The target is a bacterial VOC family protein.

Target sequence: MGDAIGTVGAVVINVADYEAEKAFWGAFLGTGILREFPGICWFEPQHEGGVCVALQQSDAPGDTGGRVHLDTGVADIAEARARIEELGGSHVEDHEIMGFRWAIMADPEGNRFCIASGEG

Starting minibinder sequence: NAAAASAASAALDAAEDAAIRLQFTRMFWLMLERGLVSEEEEEEVFEEIKEEYEEFMRELRERRERRRRRQQ

Modelled complex:
Amino acid sequence: MGDAIGTVGAVVINVADYEAEKAFWGAFLGTGILREFPGICWFEPQHEGGVCVALQQSDAPGDTGGRVHLDTGVADIAEARARIEELGGSHVEDHEIMGFRWAIMADPEGNRFCIASGEG
Amino acid sequence: NAAAASAASAALDAAEDAAIRLQFTRMFWLMLERGLVSEEEEEEVFEEIKEEYEEFMRELRERRERRRRRQQ
């Protein structure tokens, strides 16, 4: 096994009809809701160490941010970015709020995903 | 070997922790972007989210410890 650049923590699904999608995914996954804000939730993982499914309301899902993206953890954002770019990925933008930083990256075909570090 | 397996497990836990923190912080950021939190409310709402994040992490750590005890 080589060193992974990152680890998936969540699969985020952008949805237009938030309440209907929440009911669907809750029934499909069979889990409770771990955390919810208006138009945003994530479900408990189905097992320990599993990824979380999250829903995010959007008026136009599938446009700029895509319908689905991954939230991932990396050891260091700058190092992960460089390795991603070596593999043919690209940087989209950086975000920071109250000292927490994360970056939006894209794979070689433009599918966006997020990277963050544990100490930021 | 056991040392390499331990290091891999710790790395996965750290990456999972980062992703979970991203989820809590991203939800706060999206609430701000959507105008759901006023400037006067920002610090209070952030502290509420932080408290919930800390409680979630406490429970996750307890689950990890229970798993380890069962494996011994």

All structures and binding effects described here are computed predictions, and none has been measured.

## Trial 1: positions 52 and 56

With p.Glu52Asp/p.Phe56His, computed binding is essentially unchanged, so the starting design remains the parent, the design on which the next trial is built. Both positions lie on the binder's second helix. The shorter Asp52 keeps the salt bridge to target Arg35 but not the packing against it, and His56 rests on target Leu34 as Phe56 does. Each substitution preserves the main role of its position.

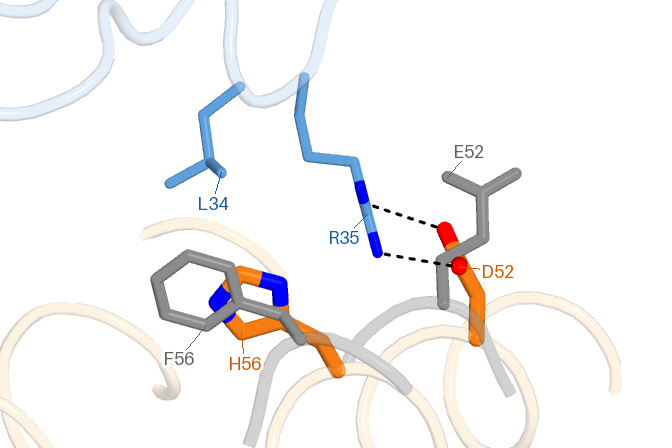
Binder p.Glu52Asp/p.Phe56His beside target Leu34 and Arg35, with old side chains in gray, new ones in orange and target residues in blue. Dashes in these pictures mark polar contacts in a single prediction; the discussion ignores those that don't recur across predictions.

## Trial 2: position 15

The substitution p.Ala15Arg is predicted to boost binding greatly, and this variant becomes the parent. On the binder's first helix, Ala15 reaches only target Thr7. Arg15 hydrogen-bonds to that threonine and lies against target Ala4, Gly6, Gly73 and Val74 as well. A long side chain probably pays here by covering surface that a methyl group cannot reach. Other contacts also adjust: binder Arg26 gains a hydrogen bond to target Gln56, while binder Arg21 loses one to the backbone of target Gly118.

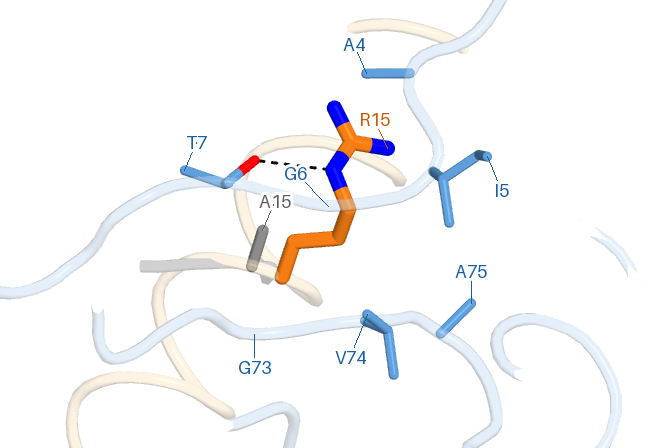
Binder p.Ala15Arg among target Ala4, Gly6, Thr7, Gly73 and Val74.

## Trial 3: position 12

The p.Leu12Arg variant ranks level with the parent and is not kept. Binder Leu12, about a helical turn before Arg15, packs against target Thr7, which Arg12 only grazes. Binder Arg21 meanwhile recovers its hydrogen bond to target Gly118. Either these changes offset each other or position 12 contributes little.

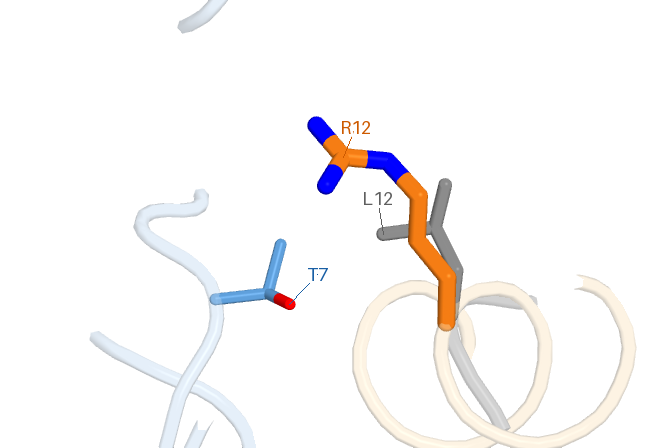
Binder p.Leu12Arg next to target Thr7.

## Trial 4: position 22

Computed binding goes down sharply with p.Leu22Glu, and the parent stays. Leu22, on the binder's first helix, nestles against target Asp71, Trp102 and Ala116. The variant has no reliable docked arrangement, so its contacts cannot be read. A likely explanation is that glutamate brings a charge into a largely nonpolar site, next to the like charge of target Asp71.

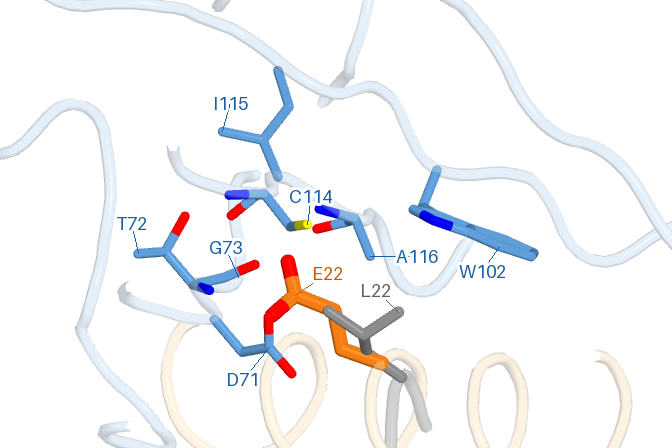
Binder p.Leu22Glu overlaid on the parent's pose, near target Asp71, Trp102 and Ala116.

## Trial 5: positions 15 and 26

Together, p.Arg15Glu/p.Arg26Met are expected to hurt binding badly, and neither is kept. In the parent, binder Arg15 covers the patch around target Thr7. Binder Arg26, farther along the same helix, forms a salt bridge with target Asp71 and hydrogen bonds with target Gln56 and His69. Methionine cannot replace these polar links, and glutamate reverses the charge at position 15. The variant cannot be placed with confidence, and either change could be responsible.

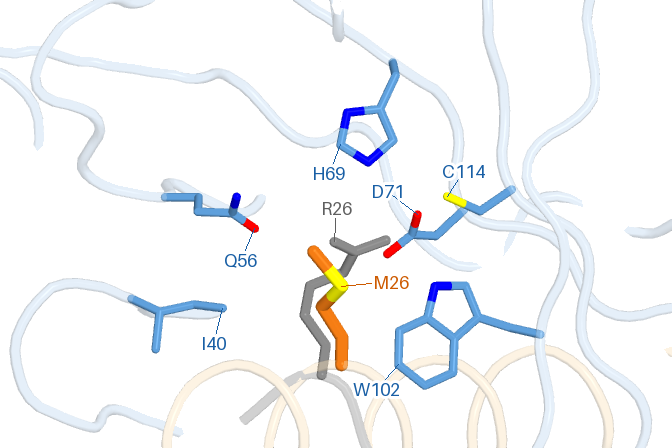
Binder p.Arg26Met overlaid on the parent's pose, near target Ile40, Gln56, His69 and Asp71.

## Trial 6: positions 24 and 36

The p.Phe24Asp/p.Leu36Trp variant ranks far lower and is discarded. In the parent, Phe24 of the binder's first helix lies against target Arg35, and Leu36, in the loop between the helices, touches target Phe37. No dependable pose emerges for the variant. Aspartate might seem a natural partner for arginine, but it gives up the ring's broad packing surface, while tryptophan may crowd the loop. The two effects cannot be separated.

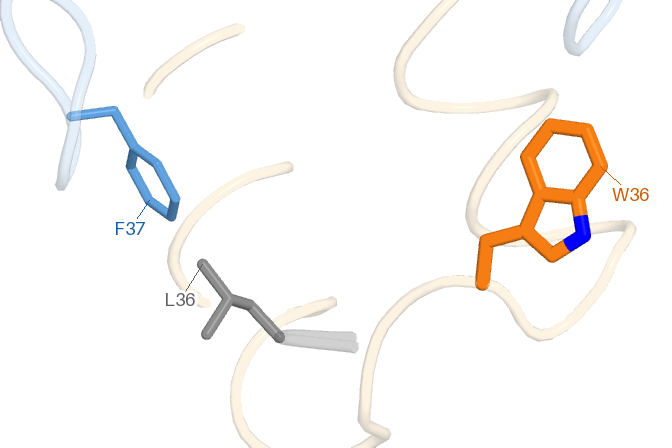
Binder p.Leu36Trp overlaid on the parent's pose, beside target Phe37.

## Trial 7: positions 18 and 24

The pair p.Ala18Thr/p.Phe24Ser is predicted to diminish binding severely, leaving the parent in place. Binder Ala18 fits against target Gly73 and Ser117, where a branched threonine may lack room. Serine at binder position 24 removes the ring that meets target Arg35. Both are also weaker helix formers than the residues they replace. With the variant's placement uncertain, these remain possible explanations only.

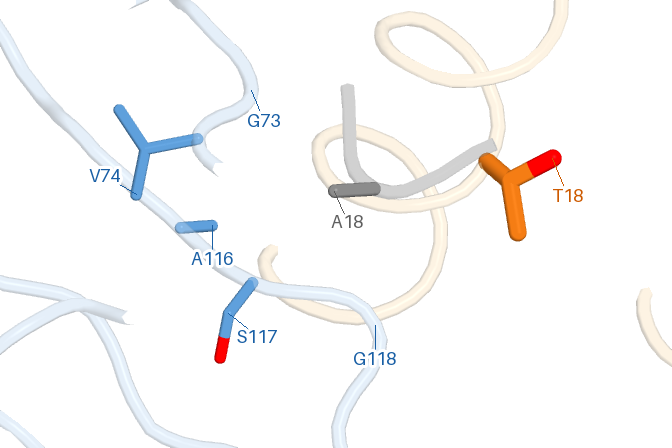
Binder p.Ala18Thr overlaid on the parent's pose, near target Gly73 and Ser117.

## Trial 8: positions 56 and 67

With p.Phe56Trp/p.Arg67Asn, computed binding goes down steeply, and the variant is dropped. On the parent's second helix, Phe56 only brushes target Leu34 and Arg35, while Arg67 forms a salt bridge with target Glu48. Neither new residue holds a lasting contact. The binder also shifts, so that its Leu12 and Arg15 stop packing on target Thr7 and its Phe24 leaves target Arg35. The cost may therefore extend well beyond the two altered sites.

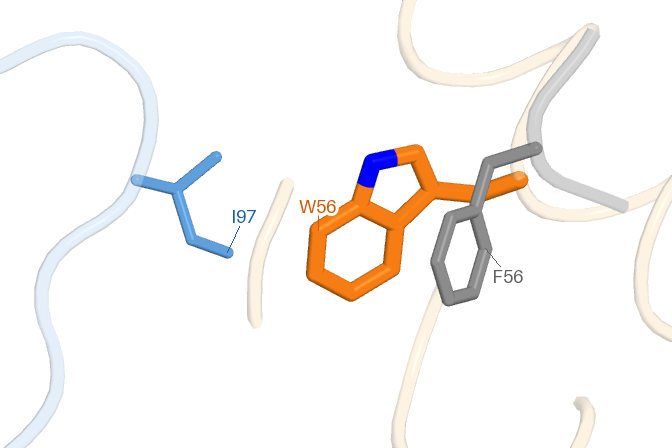
Binder p.Phe56Trp with target Ile97, the old binder superimposed on the new pose.

## Trial 9: positions 26 and 47

The p.Arg26Lys/p.Glu47Gly variant ranks higher, and both substitutions pass into the new parent. Binder Lys26 keeps the salt bridge to target Asp71 and the hydrogen bond to target His69. It gives up arginine's contacts with target Ile40 and Gln56 and packs against Asp71 instead. Binder Arg21 also regains its hydrogen bond to the backbone of target Gly118. Position 47, on the second helix, has no stable target contact before or after. The slimmer lysine may suit the site better, but the gain belongs to the pair.

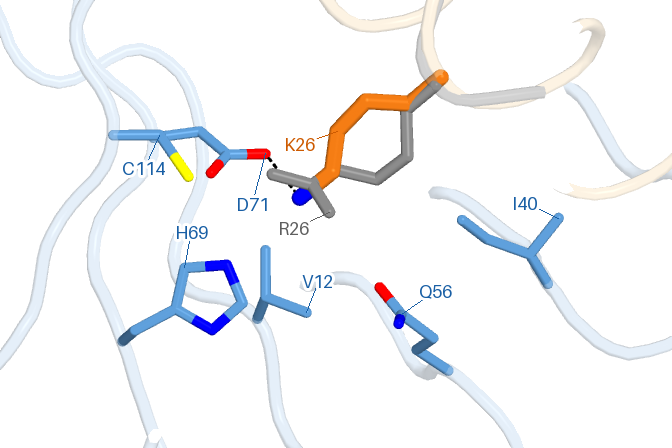
Binder p.Arg26Lys among target Ile40, Gln56, His69 and Asp71.

## Trial 10: positions 23 and 34

The combination p.Gln23Ala/p.Arg34Lys is expected to hurt binding and is not carried forward. Binder Ala23 still touches target Trp42, though with a smaller side chain than glutamine. At the end of the binder's first helix, Arg34 hydrogen-bonds to the backbone of target Pro38, Gly39 and Gln57, whereas Lys34 bonds only to Gln57. Arginine's broad guanidinium group can bridge separate backbone carbonyls, and losing that reach may contribute to the decline.

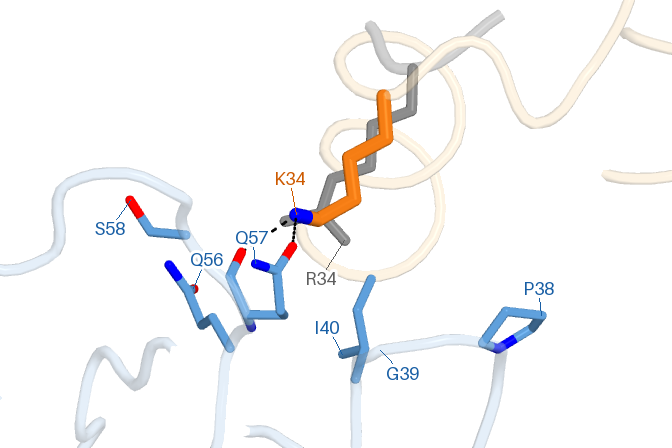
Binder p.Arg34Lys near target Pro38, Gly39 and Gln57.

## Trial 11: positions 18 and 43

For p.Ala18Leu/p.Glu43Phe, computed binding goes down by a wide margin, so the parent stands. Binder Leu18 keeps alanine's contact with target Ser117 but loses the one with Gly73. On the second helix, Phe43 packs against target Met98, which Glu43 scarcely reaches. Added hydrophobic contact is thus no guarantee of improvement. Leucine may fit poorly in alanine's space, although the contacts alone do not explain so large a loss.

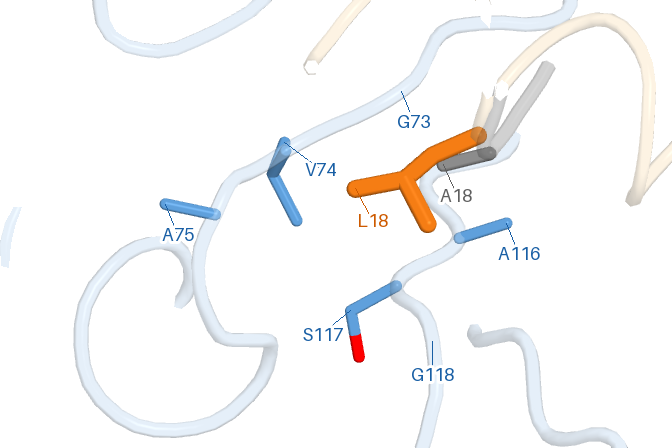
Binder p.Ala18Leu near target Gly73 and Ser117.

## Trial 12: positions 26 and 63

The pair p.Lys26Leu/p.Arg63Gln is predicted to diminish binding greatly and is set aside. The variant finds no convincing position on the target. Leucine cannot supply binder Lys26's salt bridge to target Asp71 or its hydrogen bond to target His69. Binder Arg63, on the second helix, makes only glancing contact with target Glu48, so the loss of lysine is the likelier cause.

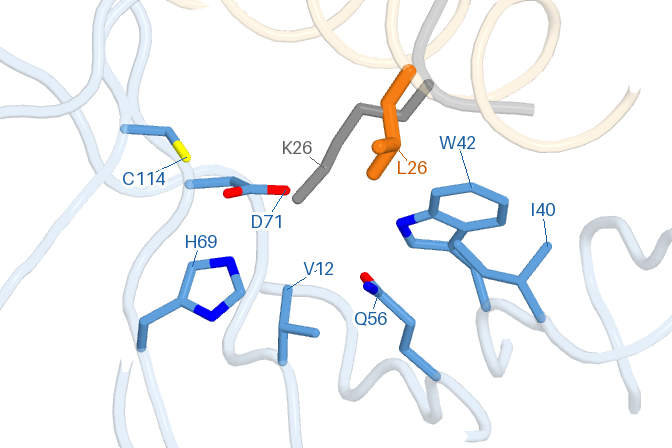
Binder p.Lys26Leu overlaid on the parent's pose, near target His69 and Asp71.

## Trial 13: position 19

On its own, p.Ala19Val ranks lower, and alanine is retained. Ala19, on the binder's first helix, sits lightly over target Thr7, Gly9, Thr72 and Gly73. Val19 packs against target Gly9, Asp71 and Thr72, but binder Lys26 loses its own packing on Asp71. The branched side chain may intrude on the neighboring charge pair, making the new contacts a poor trade.

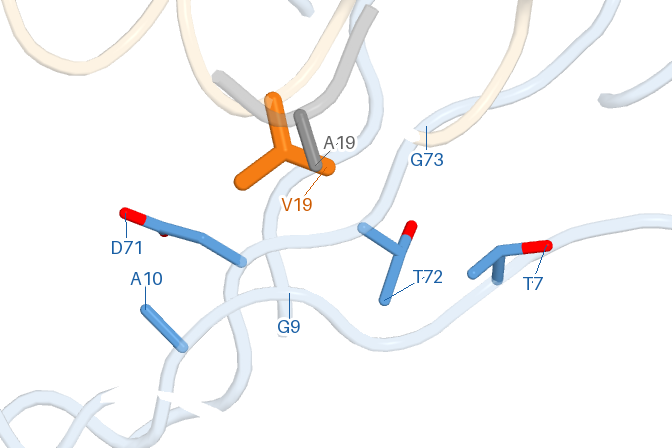
Binder p.Ala19Val among target Gly9, Asp71 and Thr72.

## Trial 14: position 18

The substitution p.Ala18Asn is expected to hurt binding severely and is not adopted. Binder Asn18 keeps the contact with target Ser117 and hydrogen-bonds to the backbone of target Val74 and Gly118, but the binder moves. Its Arg15 loses both packing and hydrogen bonding with target Thr7, and its Arg21 lets go of target Gly118. Together with the paired threonine and leucine trials, this single change suggests that position 18 has room for little more than a methyl group.

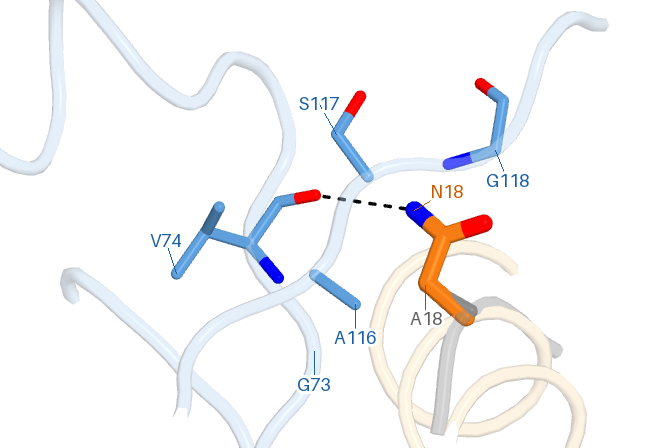
Binder p.Ala18Asn near target Val74, Ser117 and Gly118.

## Trial 15: positions 16 and 29

Computed binding holds roughly steady with p.Glu16Thr/p.Trp29Tyr, and the parent is unchanged. Both sites lie on the binder's first helix. Position 16 is at the fringe of target Thr7 with either residue. Trp29 packs against target His95 and Trp102, and Tyr29 against target Ile97 and Trp102. Either aromatic ring appears able to cover this patch.

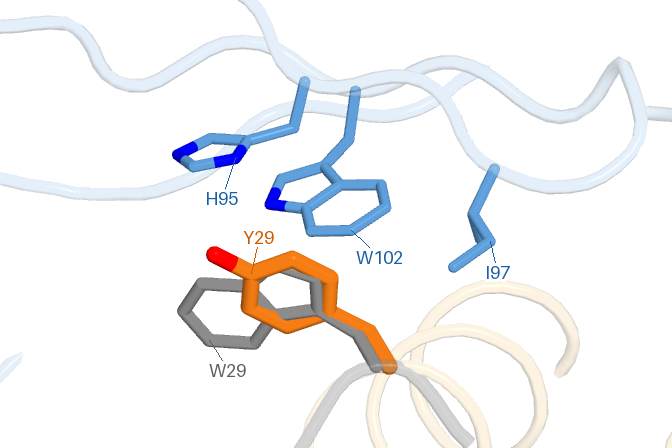
Binder p.Trp29Tyr beside target His95, Ile97 and Trp102.

## Trial 16: positions 22 and 24

The p.Leu22Arg/p.Phe24Asp variant ranks far lower and is not kept. It has no trustworthy pose. Charges replace both binder Leu22, which packs on target Asp71, Trp102 and Ala116, and binder Phe24, which packs on target Arg35. Although each new charge is opposite to a nearby target charge, such pairing on paper need not repay lost nonpolar packing. Either substitution could account for the result.

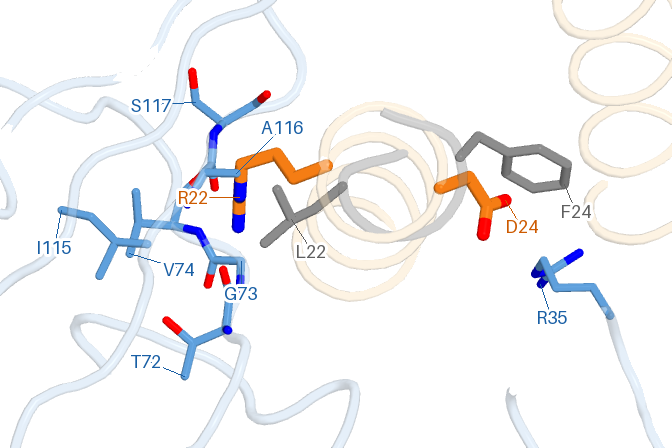
Binder p.Leu22Arg/p.Phe24Asp overlaid on the parent's pose, near target Arg35, Gly73 and Ala116.

## Trial 17: positions 26 and 27

With p.Lys26Val/p.Met27Gly, computed binding goes down drastically, and the parent stays. Valine removes binder Lys26's polar links to target His69 and Asp71. Glycine removes the side chain with which binder Met27 contacts target Arg35, Phe37 and Trp42, and it may loosen the helix. The variant cannot be docked reliably, as with the other pairs that put a nonpolar residue at position 26.

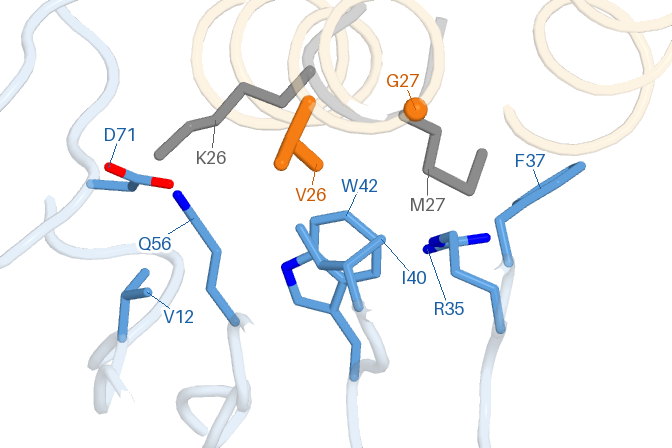
Binder p.Lys26Val/p.Met27Gly overlaid on the parent's pose, near target Arg35, Phe37, Trp42 and Asp71.

## Trial 18: positions 15 and 36

The combination p.Arg15Glu/p.Leu36Gly is predicted to diminish binding sharply and is dropped. Binder Glu15 preserves arginine's contacts with target Gly6, Thr7, Gly73 and Val74, including the hydrogen bond to Thr7. Gly36 loses leucine's packing against target Pro38, and binder Ala18 leaves target Gly73. These modest changes hardly explain the size of the drop. Charge reversal on an acidic target, or a more flexible binder loop, may matter.

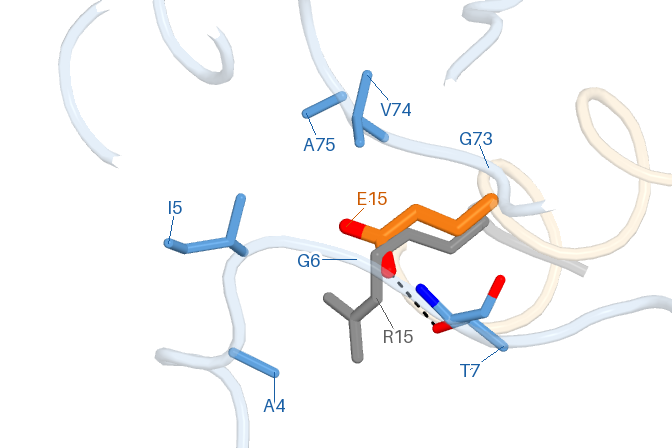
Binder p.Arg15Glu among target Gly6, Thr7, Gly73 and Val74.

## Trial 19: positions 23 and 52

The pair p.Gln23Met/p.Glu52Asp is expected to help binding, and both substitutions are kept. Binder Met23 retains glutamine's contact with target Trp42 and also reaches target Leu34, nonpolar neighbors that suit a flexible, hydrophobic side chain. Binder Asp52 forms a salt bridge with target Arg35, whereas Glu52 has no persistent contact in this parent. The variant in trial 1 also carries Asp52 without a gain, but its background differs, so either substitution may contribute here.

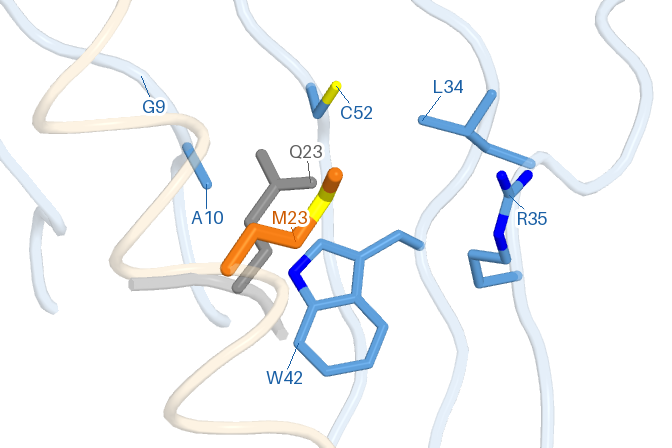
Binder p.Gln23Met near target Leu34 and Trp42.

## The resulting design

The best design carries p.Ala15Arg/p.Gln23Met/p.Arg26Lys/p.Glu47Gly/p.Glu52Asp. It ranks far higher than the starting design, and its interface is predicted with confidence.

Final sequence: NAAAASAASAALDAREDAAIRLMFTKMFWLMLERGLVSEEEEEEVFGEIKEDYEEFMRELRERRERRRRRQQ

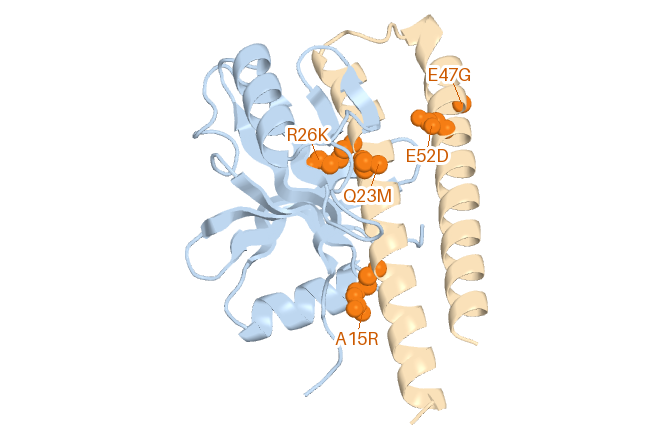
The final complex, with the target in pale blue, the binder in pale orange and side chains that differ from the start as orange spheres.

## What this target wants

The binder's first helix carries most of the modelled interface. The predictions favor arginine at position 15, spread over target Thr7, Gly73 and Val74, and small alanines at 18 and 19. They favor leucine at 22 against target Trp102 and Ala116, and a positive residue at 26 to engage target Asp71 and His69, with lysine in the best design.

Nonpolar packing surrounds these sites. The favored design places Met23 and Met27 on target Trp42, Phe24 on target Arg35, and an aromatic ring at 29 on target Trp102. At the edges, binder Arg34 bonds to the target backbone, Leu36 rests on target Phe37 and Pro38, and Asp52 and Arg67 pair with target Arg35 and Glu48. Support for these choices comes from paired substitutions and modelled contacts, so it is less direct.

The clearest things to avoid, according to the predictions, are larger side chains at binder positions 18 and 19 and a charge at 22. Paired trials also argue against glutamate at 15, a small polar residue at 24 and a nonpolar residue at 26. Across the interface, the predictions favor new contacts that leave the first helix seated and its existing anchors intact.